# A helical minibinder against a Prochlorococcus DUF1330 protein

The starting design is a 64-residue minibinder whose two helices, joined by a loop, lie against a DUF1330 domain-containing protein from Prochlorococcus.

Target sequence: MSTKGYWLKQAKIESTAQFIEYVKTVVPWLRSVGGTIIAKDVNQNSDLNEWDGGQLGVIVEFESKAAAQQAFNSSEFQEYIKYSGIENQLSLSIIG

Starting design: GLSLKTRERLSALRKRHLQRVTDVALFDPRYFRDPKAMRREVDRLHAGYQRRVAELIAEDAAEN

In silico complex, binder last:
């Protein structure tokens, strides 16, 4: 029997616009490579500031650890983290 | 700047907006295999949020 693979991902969100960009680009792509988002948490640093950043926590399920590794190593994802400006603010572990 | 009341209203609006976007983009089955429809709905929600932000700011200026 194969076991599932997972991303345990945390990233800082610098703005609502950054969050909108993430859901419009990364979420559909994750689905296209076999990822299913099974948990999400968005924490803001302050409720009273006009706009402030927060943390995005995501668990993504894949059919295997190898599939999770392939998605992480793909040029699509590596280019996204490089050009979105989250490269220094991303923590991701691959479990399985 | 903005009054405390208006800052609290904007914060609540932002939280509801992020929750609505999350519900659409991540958890609404209508969009799981239709990314163009999802993007259109997210854009519509965000435009509405931006208009409401502007309304609250204008209301604050008129009251203070």
């Amino acid at each position: 029997m194969s076991t599932k693979g997972y991303w345990l991902k945390q990233a800082k969100i610098e703005s609502t616009a950054q969050f909108i960009e993430y859901v419009k680009t990364v979420v559909p792509w994750l689905r296209s490579v076999g990822g299913t988002i099974i948990a999400k948490d968005v924490n803001q640093n302050s409720d009273l500031n006009e706009w402030d950043g927060g943390q995005l926590g995501v668990i993504v399920e894949f059919e295997s650890k190898a599939a999770a590794q392939q998605a992480f190593n793909s040029s699509e994802f590596q280019e996204y983290i490089k050009y979105s400006g989250i490269e220094n603010q991303l923590s991701l572990s691959i479990i399985g | 700047g903005l009054s405390l009341k208006t800052r609290e209203r904007l914060s609540a609006l932002r939280k509801r907006h992020l929750q609505r976007v999350t519900d659409v983009a991540l958890f609404d089955p209508r969009y799981f295999r239709d990314p163009k429809a999802m993007r259109r709905e997210v854009d519509r929600l965000h435009a509405g949020y931006q208009r409401r932000v502007a309304e609250l700011i204008a209301e604050d200026a008129a009251e203070n």

On the binder's first helix, Ser11 and Arg14 hydrogen-bond to the target loop around Gln44 and Asp47. Further along, binder Leu18 and Val21 meet target Phe19, while binder Thr22 and Leu26 reach a target strand at Lys40. The second helix follows a target helix, setting binder Pro35, Met38, Arg39, Val42, Asp43 and His46 along target Pro28, Lys24, Ile20 and Thr16.

All structures and binding outcomes here are computed predictions, not measurements. Each step mutates the parent, the best design so far, and is ranked against it.

## Step 1: His17Tyr

His17Tyr, in the first helix, ranks worse than the parent. The histidine only grazes target Thr16 and Ile20, and the tyrosine holds no consistent contact at all. The larger ring may fit this edge poorly, though so small a change in contacts explains little. His17 stays.

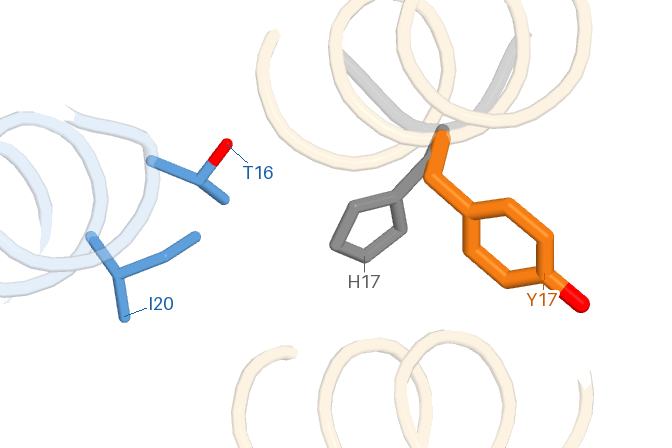
His17Tyr beside target Thr16 and Ile20, with the old side chain in gray, the new one in orange and target residues in blue. The close-ups each come from a single predicted structure, whose polar contacts are dashed; the discussion ignores those that don't recur across predictions.

## Step 2: Val42Ser

With Val42Ser in the second helix, the design ranks far worse. Valine rests against target Ile20 and Lys24, whereas the serine variant cannot be placed reliably on the target. A small hydroxyl side chain is probably a poor partner for isoleucine and the hydrocarbon stem of lysine. The parent keeps Val42.

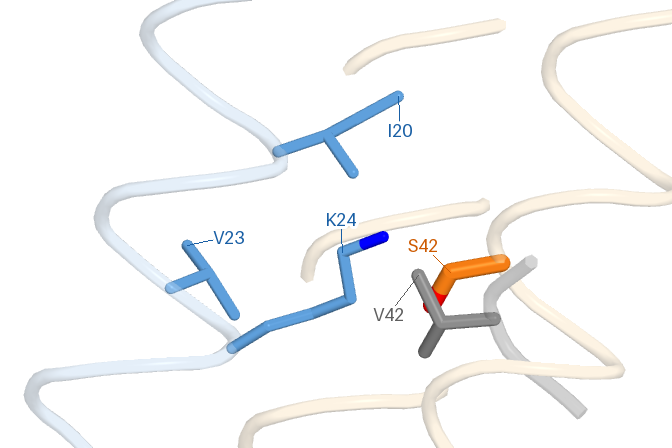
Val42Ser with target Ile20, Val23 and Lys24.

## Step 3: Lys15Leu

Lys15Leu ranks better and is carried forward. At this first-helix position, lysine only brushes target Gln44, while leucine settles against both Val42 and Gln44 of the target. Nearby, binder Thr22 gains packing with target Phe19 and a hydrogen bond to target Lys40, and binder Phe27 reaches target Ile38. A compact nonpolar side chain plausibly covers the strand's valine better than a flexible, charged one.

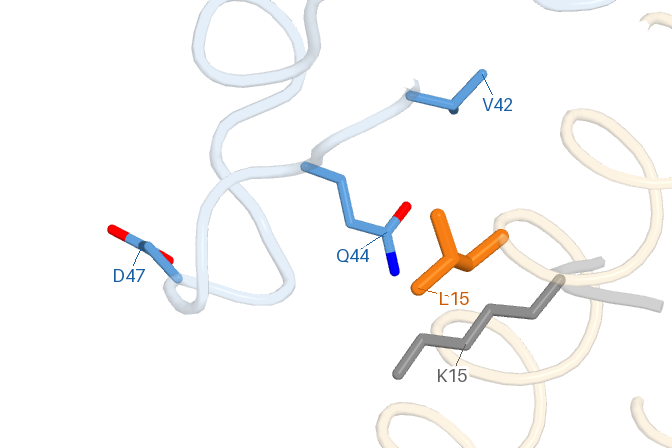
Lys15Leu with target Val42, Gln44 and Asp47.

## Step 4: Leu4Tyr/Leu26Phe

The first-helix pair Leu4Tyr/Leu26Phe ranks better, and both mutations enter the parent. Binder Tyr4 lies against target Leu48, where leucine has no lasting contact. Binder Phe26 keeps the leucine's contacts with target Val27, Ile37 and Lys40 and its backbone hydrogen bond to target Arg31, and extends to target Leu56 and Val58. The ring seems to fill a hydrophobic recess between helix and sheet, but this step cannot apportion credit between the mutations.

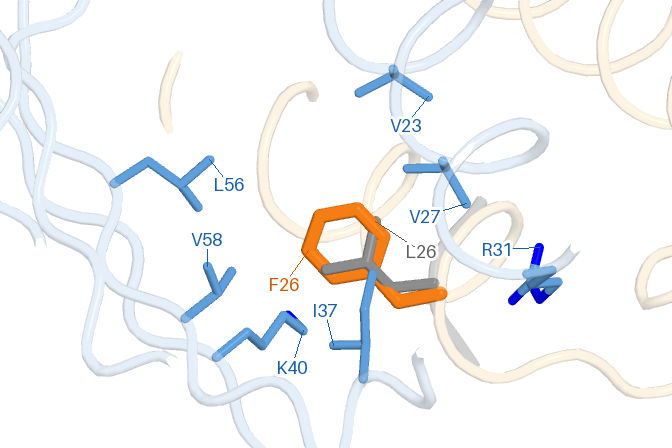
Leu26Phe among target Val27, Arg31, Ile37, Lys40, Leu56 and Val58.

## Step 5: Thr22Tyr

Thr22Tyr, in the first helix, ranks far worse and is dropped. Threonine touches target Phe19 and Lys40 and hydrogen-bonds to the lysine. Tyrosine adds target Asp41, Val42 and Leu56, and bonds to the backbone of target Gly57 instead. Meanwhile binder Leu15, Val21 and Phe27 lose their respective contacts with target Val42, Val23 and Ile38, although binder Ala25 and Phe26 pick up Val23. The bulky ring appears to gain its contacts by disturbing the fit of its neighbours.

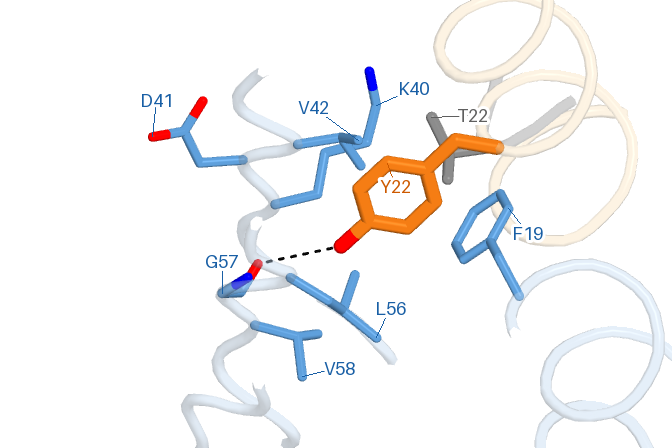
Thr22Tyr with target Phe19, Lys40, Asp41, Val42, Leu56 and Gly57.

## Step 6: His17Tyr/Pro35Leu

Together, His17Tyr/Pro35Leu rank worse, so neither is kept. Binder Tyr17 now leans on target Thr16, and Leu35, in the second helix, meets target Pro28 just as proline does. Binder Leu18 gains target Ile13, binder His46 gains target Ala17 and a hydrogen bond to target Thr16, and binder Met38 loses target Val23. These changes, mostly gains, do not explain the result. It agrees with His17Tyr alone, leaving the effect of Pro35Leu unknown.

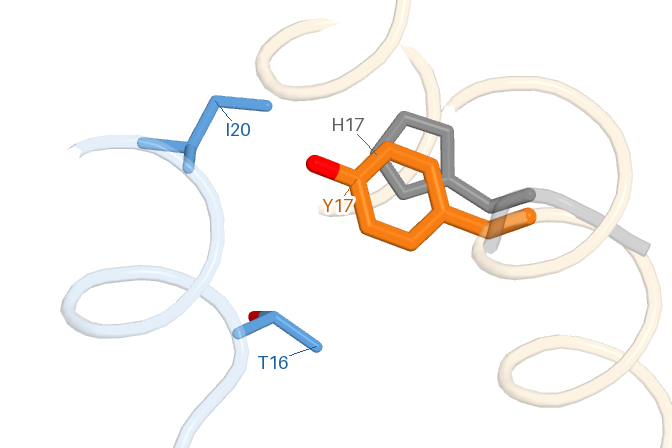
His17Tyr with target Thr16 and Ile20.

## Step 7: Arg14Thr

Arg14Thr ranks better, giving a new parent. In the old parent, this first-helix arginine stretches across target Gln44, Trp51, Asp52 and Gly53, with hydrogen bonds and a salt bridge to Asp52. Threonine sits against target Trp51 and Asp52 and hydrogen-bonds to the Trp51 backbone. Binder Leu2 and Ser11 also close on that tryptophan, and binder Arg7 bonds to target Asn49. The shorter side chain may let the helix and target loop nest more closely, outweighing the lost salt bridge.

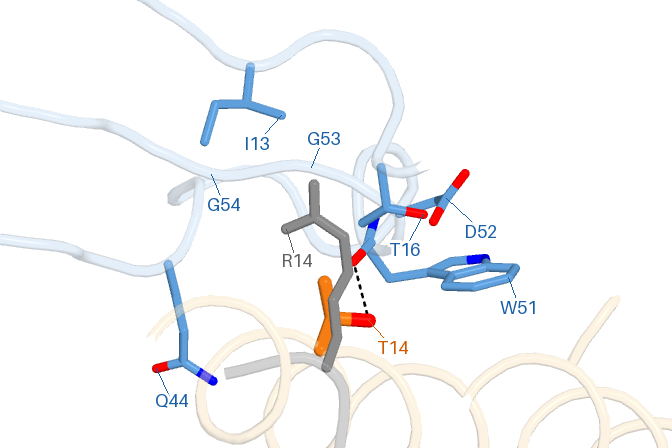
Arg14Thr with target Gln44, Trp51, Asp52 and Gly53.

## Step 8: Thr22Phe

The Thr22Phe variant ranks worse, and threonine remains. Phenylalanine keeps target Phe19 and Lys40 and adds target Val42, Leu56 and Val58, but cannot hydrogen-bond to the lysine. Binder Gln19 loses its backbone bond to that lysine too, and binder Phe26 comes away from target Lys40 and Val58. Both aromatics tried here suggest that a ring crowds a site better served by a small polar residue.

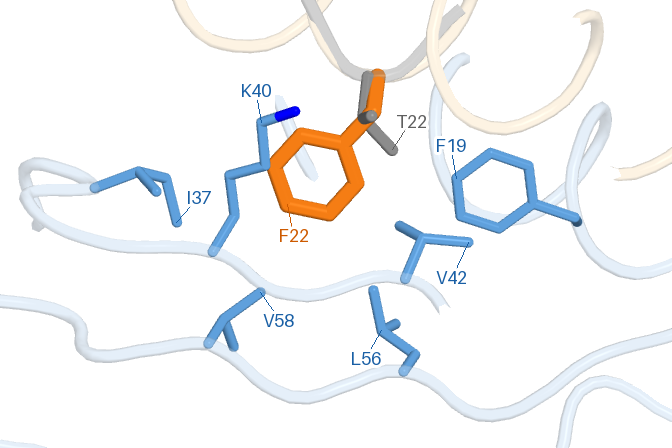
Thr22Phe with target Phe19, Lys40, Val42, Leu56 and Val58.

## Step 9: Arg7His/Asp43Tyr

Arg7His/Asp43Tyr ranks far worse and is set aside. In the parent, first-helix Arg7 lies along target Leu48 and bonds to target Asn49, while second-helix Asp43 forms a salt bridge with target Lys24. The variant has no dependable predicted placement. Histidine lacks arginine's reach and tyrosine lacks aspartate's charge, so either mutation, or both, could be responsible.

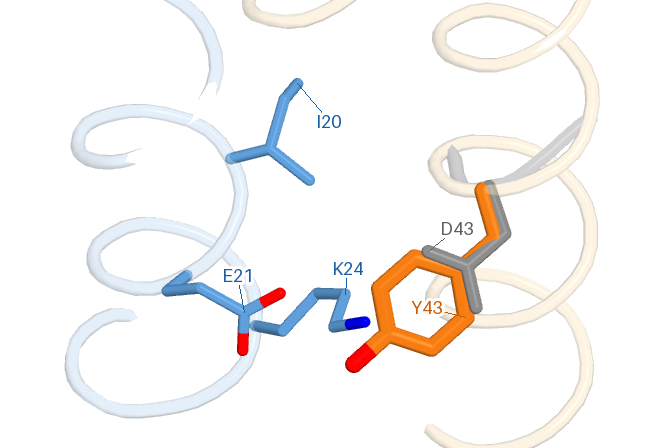
Asp43Tyr, with the variant laid onto the parent's pose, near target Ile20, Glu21 and Lys24.

## Step 10: Glu8Gln

Glu8Gln leaves the ranking about the same, and the parent stands. Either side chain at this first-helix position only skims target Leu48, so its charge appears to matter little. Elsewhere, binder Val21 slips off target Val23 and binder Asp43 comes near the similarly charged target Glu21, without evident cost.

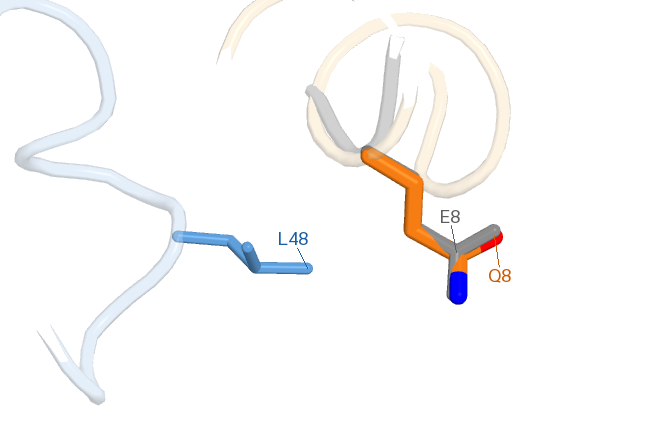
Glu8Gln beside target Leu48.

## Step 11: Phe32Tyr

Phe32Tyr, in the binder's connecting loop, ranks about level with the parent and is not adopted. Both rings rest on target Arg31, and the added hydroxyl finds no new partner. The shifts at binder Val21 and Asp43 seen in step 10 recur, suggesting that they are not specific to either mutation.

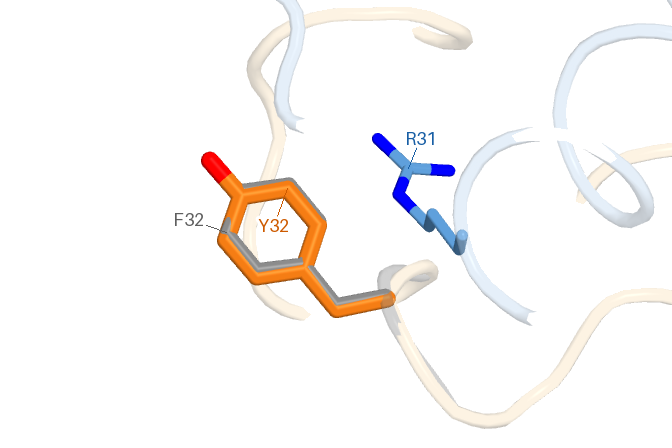
Phe32Tyr beside target Arg31.

## Step 12: Arg39Lys

The ranking is essentially unchanged by Arg39Lys, so arginine stays in the second helix. Lysine still lies against target Lys24 but lacks arginine's hydrogen bond to that residue's backbone, which therefore looks dispensable. Binder Val21 and Asp43 shift as before.

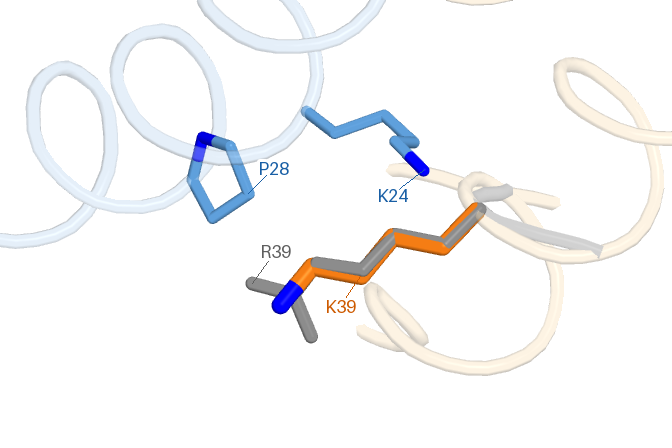
Arg39Lys with target Lys24 and Pro28.

## Step 13: Tyr31Leu

Tyr31Leu ranks much like the parent and is not kept. Whether tyrosine or leucine, this loop residue has only glancing contact with target Arg31, so the interface seems not to need its ring. Binder Met38 gains contact with target Lys24, and the same shifts appear at binder Val21 and Asp43.

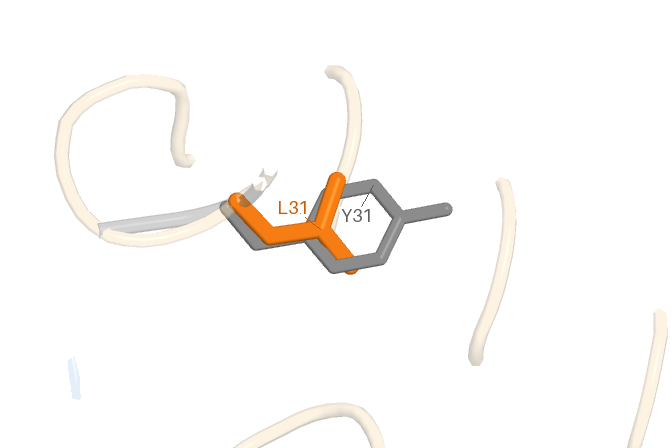
Tyr31Leu, with no target residue close enough to be drawn.

## Step 14: Val42Trp

Val42Trp ranks far worse, and the binder retains its valine. Tryptophan keeps target Ile20 and Lys24 and adds target Val23. However, binder Val21 loses both Ile20 and Val23, and binder Asp43 no longer packs against Lys24. The indole probably wedges its neighbours away from the target helix. Taken with the serine result, this points to a site that needs a nonpolar side chain of modest size.

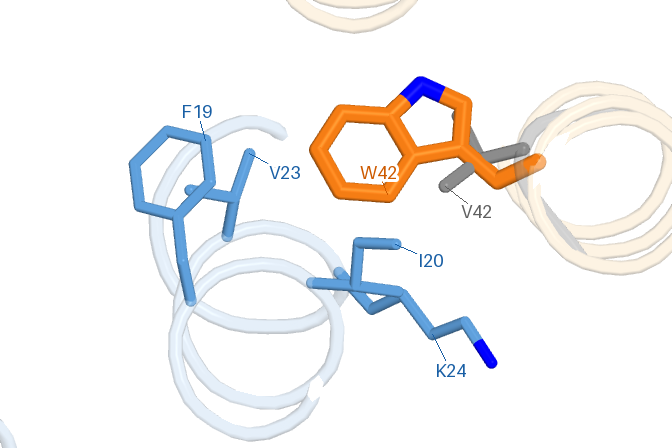
Val42Trp with target Phe19, Ile20, Val23 and Lys24.

## Step 15: His46Met

With His46Met the design ranks far worse, so histidine stays. This second-helix ring sits against target Thr16 and Ile20, whereas methionine finds no stable partner. The losses spread, as binder Val21, Phe26 and Val42 part from target Val23, Val58 and Ile20, respectively. A flat, partly polar ring may seat the helix in a way that a flexible chain cannot.

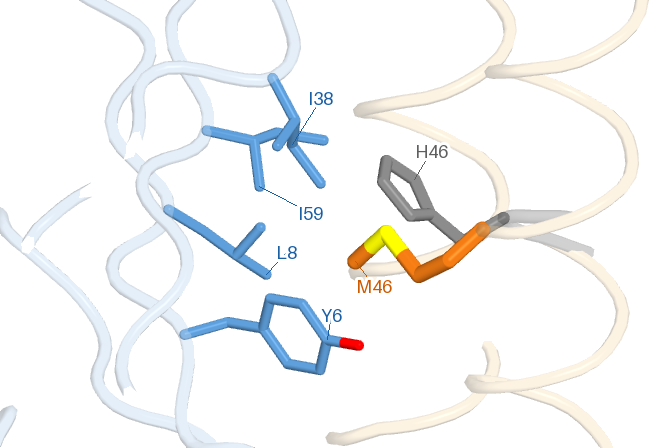
His46Met, with the parent binder laid onto the variant's pose, near target Tyr6, Leu8, Ile38 and Ile59.

## Step 16: Tyr4Leu/Ser11Ala

Tyr4Leu/Ser11Ala ranks roughly even with the parent, which is retained. In the first helix, Leu4 scarcely reaches target Leu48, and Ala11 keeps contact with target Trp51 but gives up serine's hydrogen bond to target Gln44. Binder Phe26 also loses target Val58. Tolerance of leucine at position 4 hints that Phe26 matters more in step 4, although the accompanying Ser11Ala prevents a clean comparison.

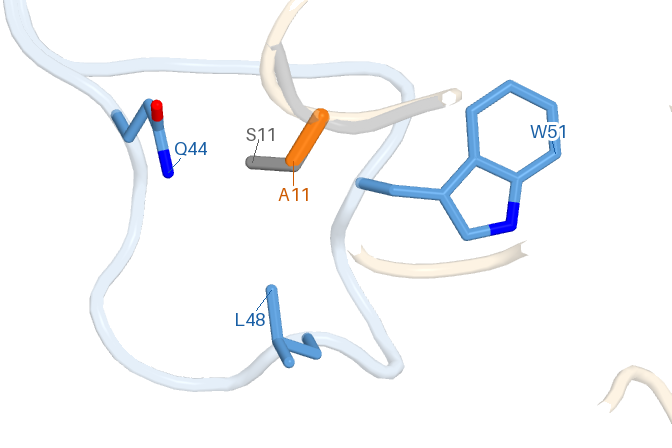
Ser11Ala with target Gln44, Leu48 and Trp51.

## Step 17: Ala12Leu/Tyr31Phe

Ala12Leu/Tyr31Phe makes no clear difference to the ranking and is not carried forward. First-helix position 12 remains at the fringe of target Gln44, and loop position 31 at the fringe of target Arg31. Extra hydrophobicity presumably offers little where there is so little target surface to cover.

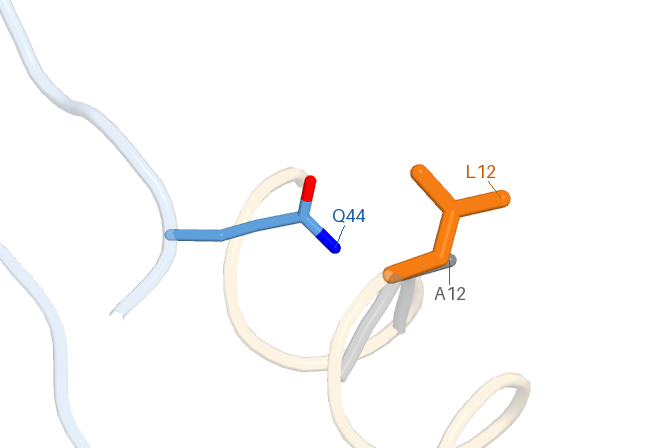
Ala12Leu beside target Gln44.

## Step 18: Ala12Lys/Phe32Ala

The Ala12Lys/Phe32Ala variant ranks about the same, leaving the parent in place. Binder Lys12, like alanine, hardly meets target Gln44. Binder Ala32 gives up most of the ring's contact with target Arg31, which suggests that this packing contributes little to predicted binding.

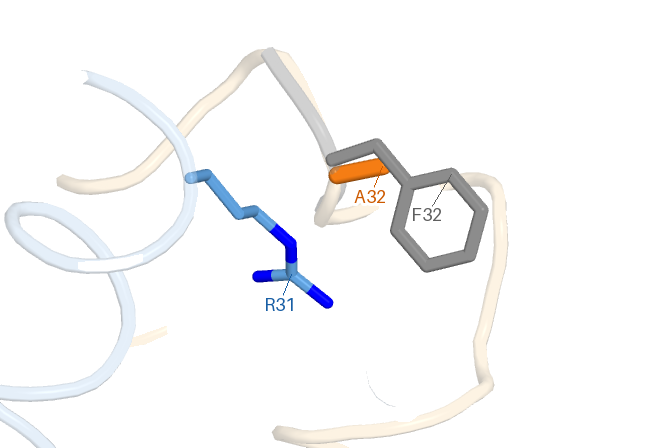
Phe32Ala beside target Arg31.

## Step 19: Tyr49Thr

Tyr49Thr, in the second helix, ranks far worse and is rejected. The tyrosine presses on target Thr16 and hydrogen-bonds to target Asp52, spanning the target's helix and loop. With threonine, no convincing arrangement of the complex emerges. Threonine also has a hydroxyl, but is probably too short to bridge that gap.

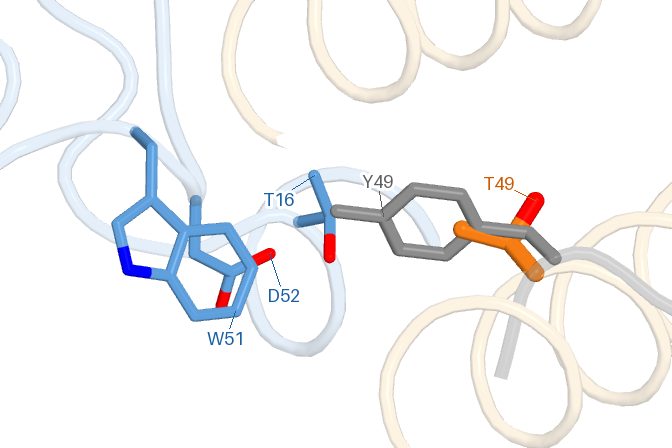
Tyr49Thr, with the variant laid onto the parent's pose, near target Thr16, Trp51 and Asp52.

## The final design

The best design is the parent from step 7. It carries Leu4Tyr/Arg14Thr/Lys15Leu/Leu26Phe, ranks far better than the start, and has a confidently predicted interface.

Final sequence: GLSYKTRERLSALTLRHLQRVTDVAFFDPRYFRDPKAMRREVDRLHAGYQRRVAELIAEDAAEN

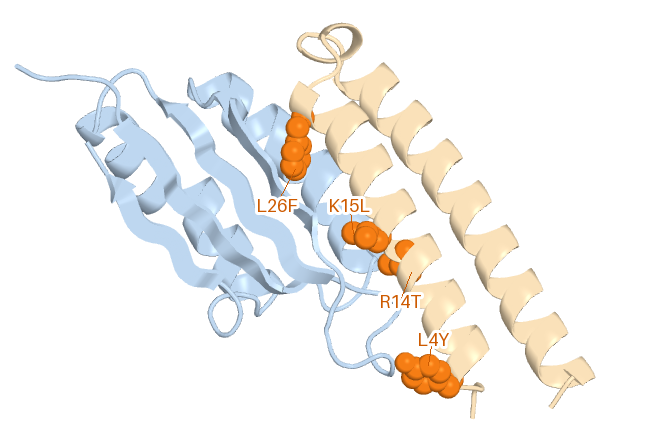
The final complex, with the target in pale blue, the binder in pale orange and side chains that differ from the start as orange spheres.

## What this target wants from a binder

Along the binder's first helix, the predictions favor nonpolar side chains facing the target's sheet: leucine at 15 against target Val42 and, probably, phenylalanine at 26 among target Val27, Ile37 and Val58. They favor short, hydrogen-bonding side chains where space seems tight, with binder Thr14 at target Trp51 and binder Thr22 at target Lys40.

On the second helix, they favor a compact hydrophobic residue at 42, histidine at 46 over target Thr16 and Ile20, and tyrosine at 49 reaching target Asp52. Binder Arg7 and Asp43 are worth preserving, though their roles are tested only together. Binder positions 8, 12, 31, 32 and 39 tolerate the substitutions tried, as do 4 and 11 when changed as a pair.

The predictions disfavor aromatics at binder position 22, serine or tryptophan at 42, tyrosine at 17, methionine at 46 and threonine at 49. A larger side chain that touches more of the target can still rank worse when its neighbours lose their contacts.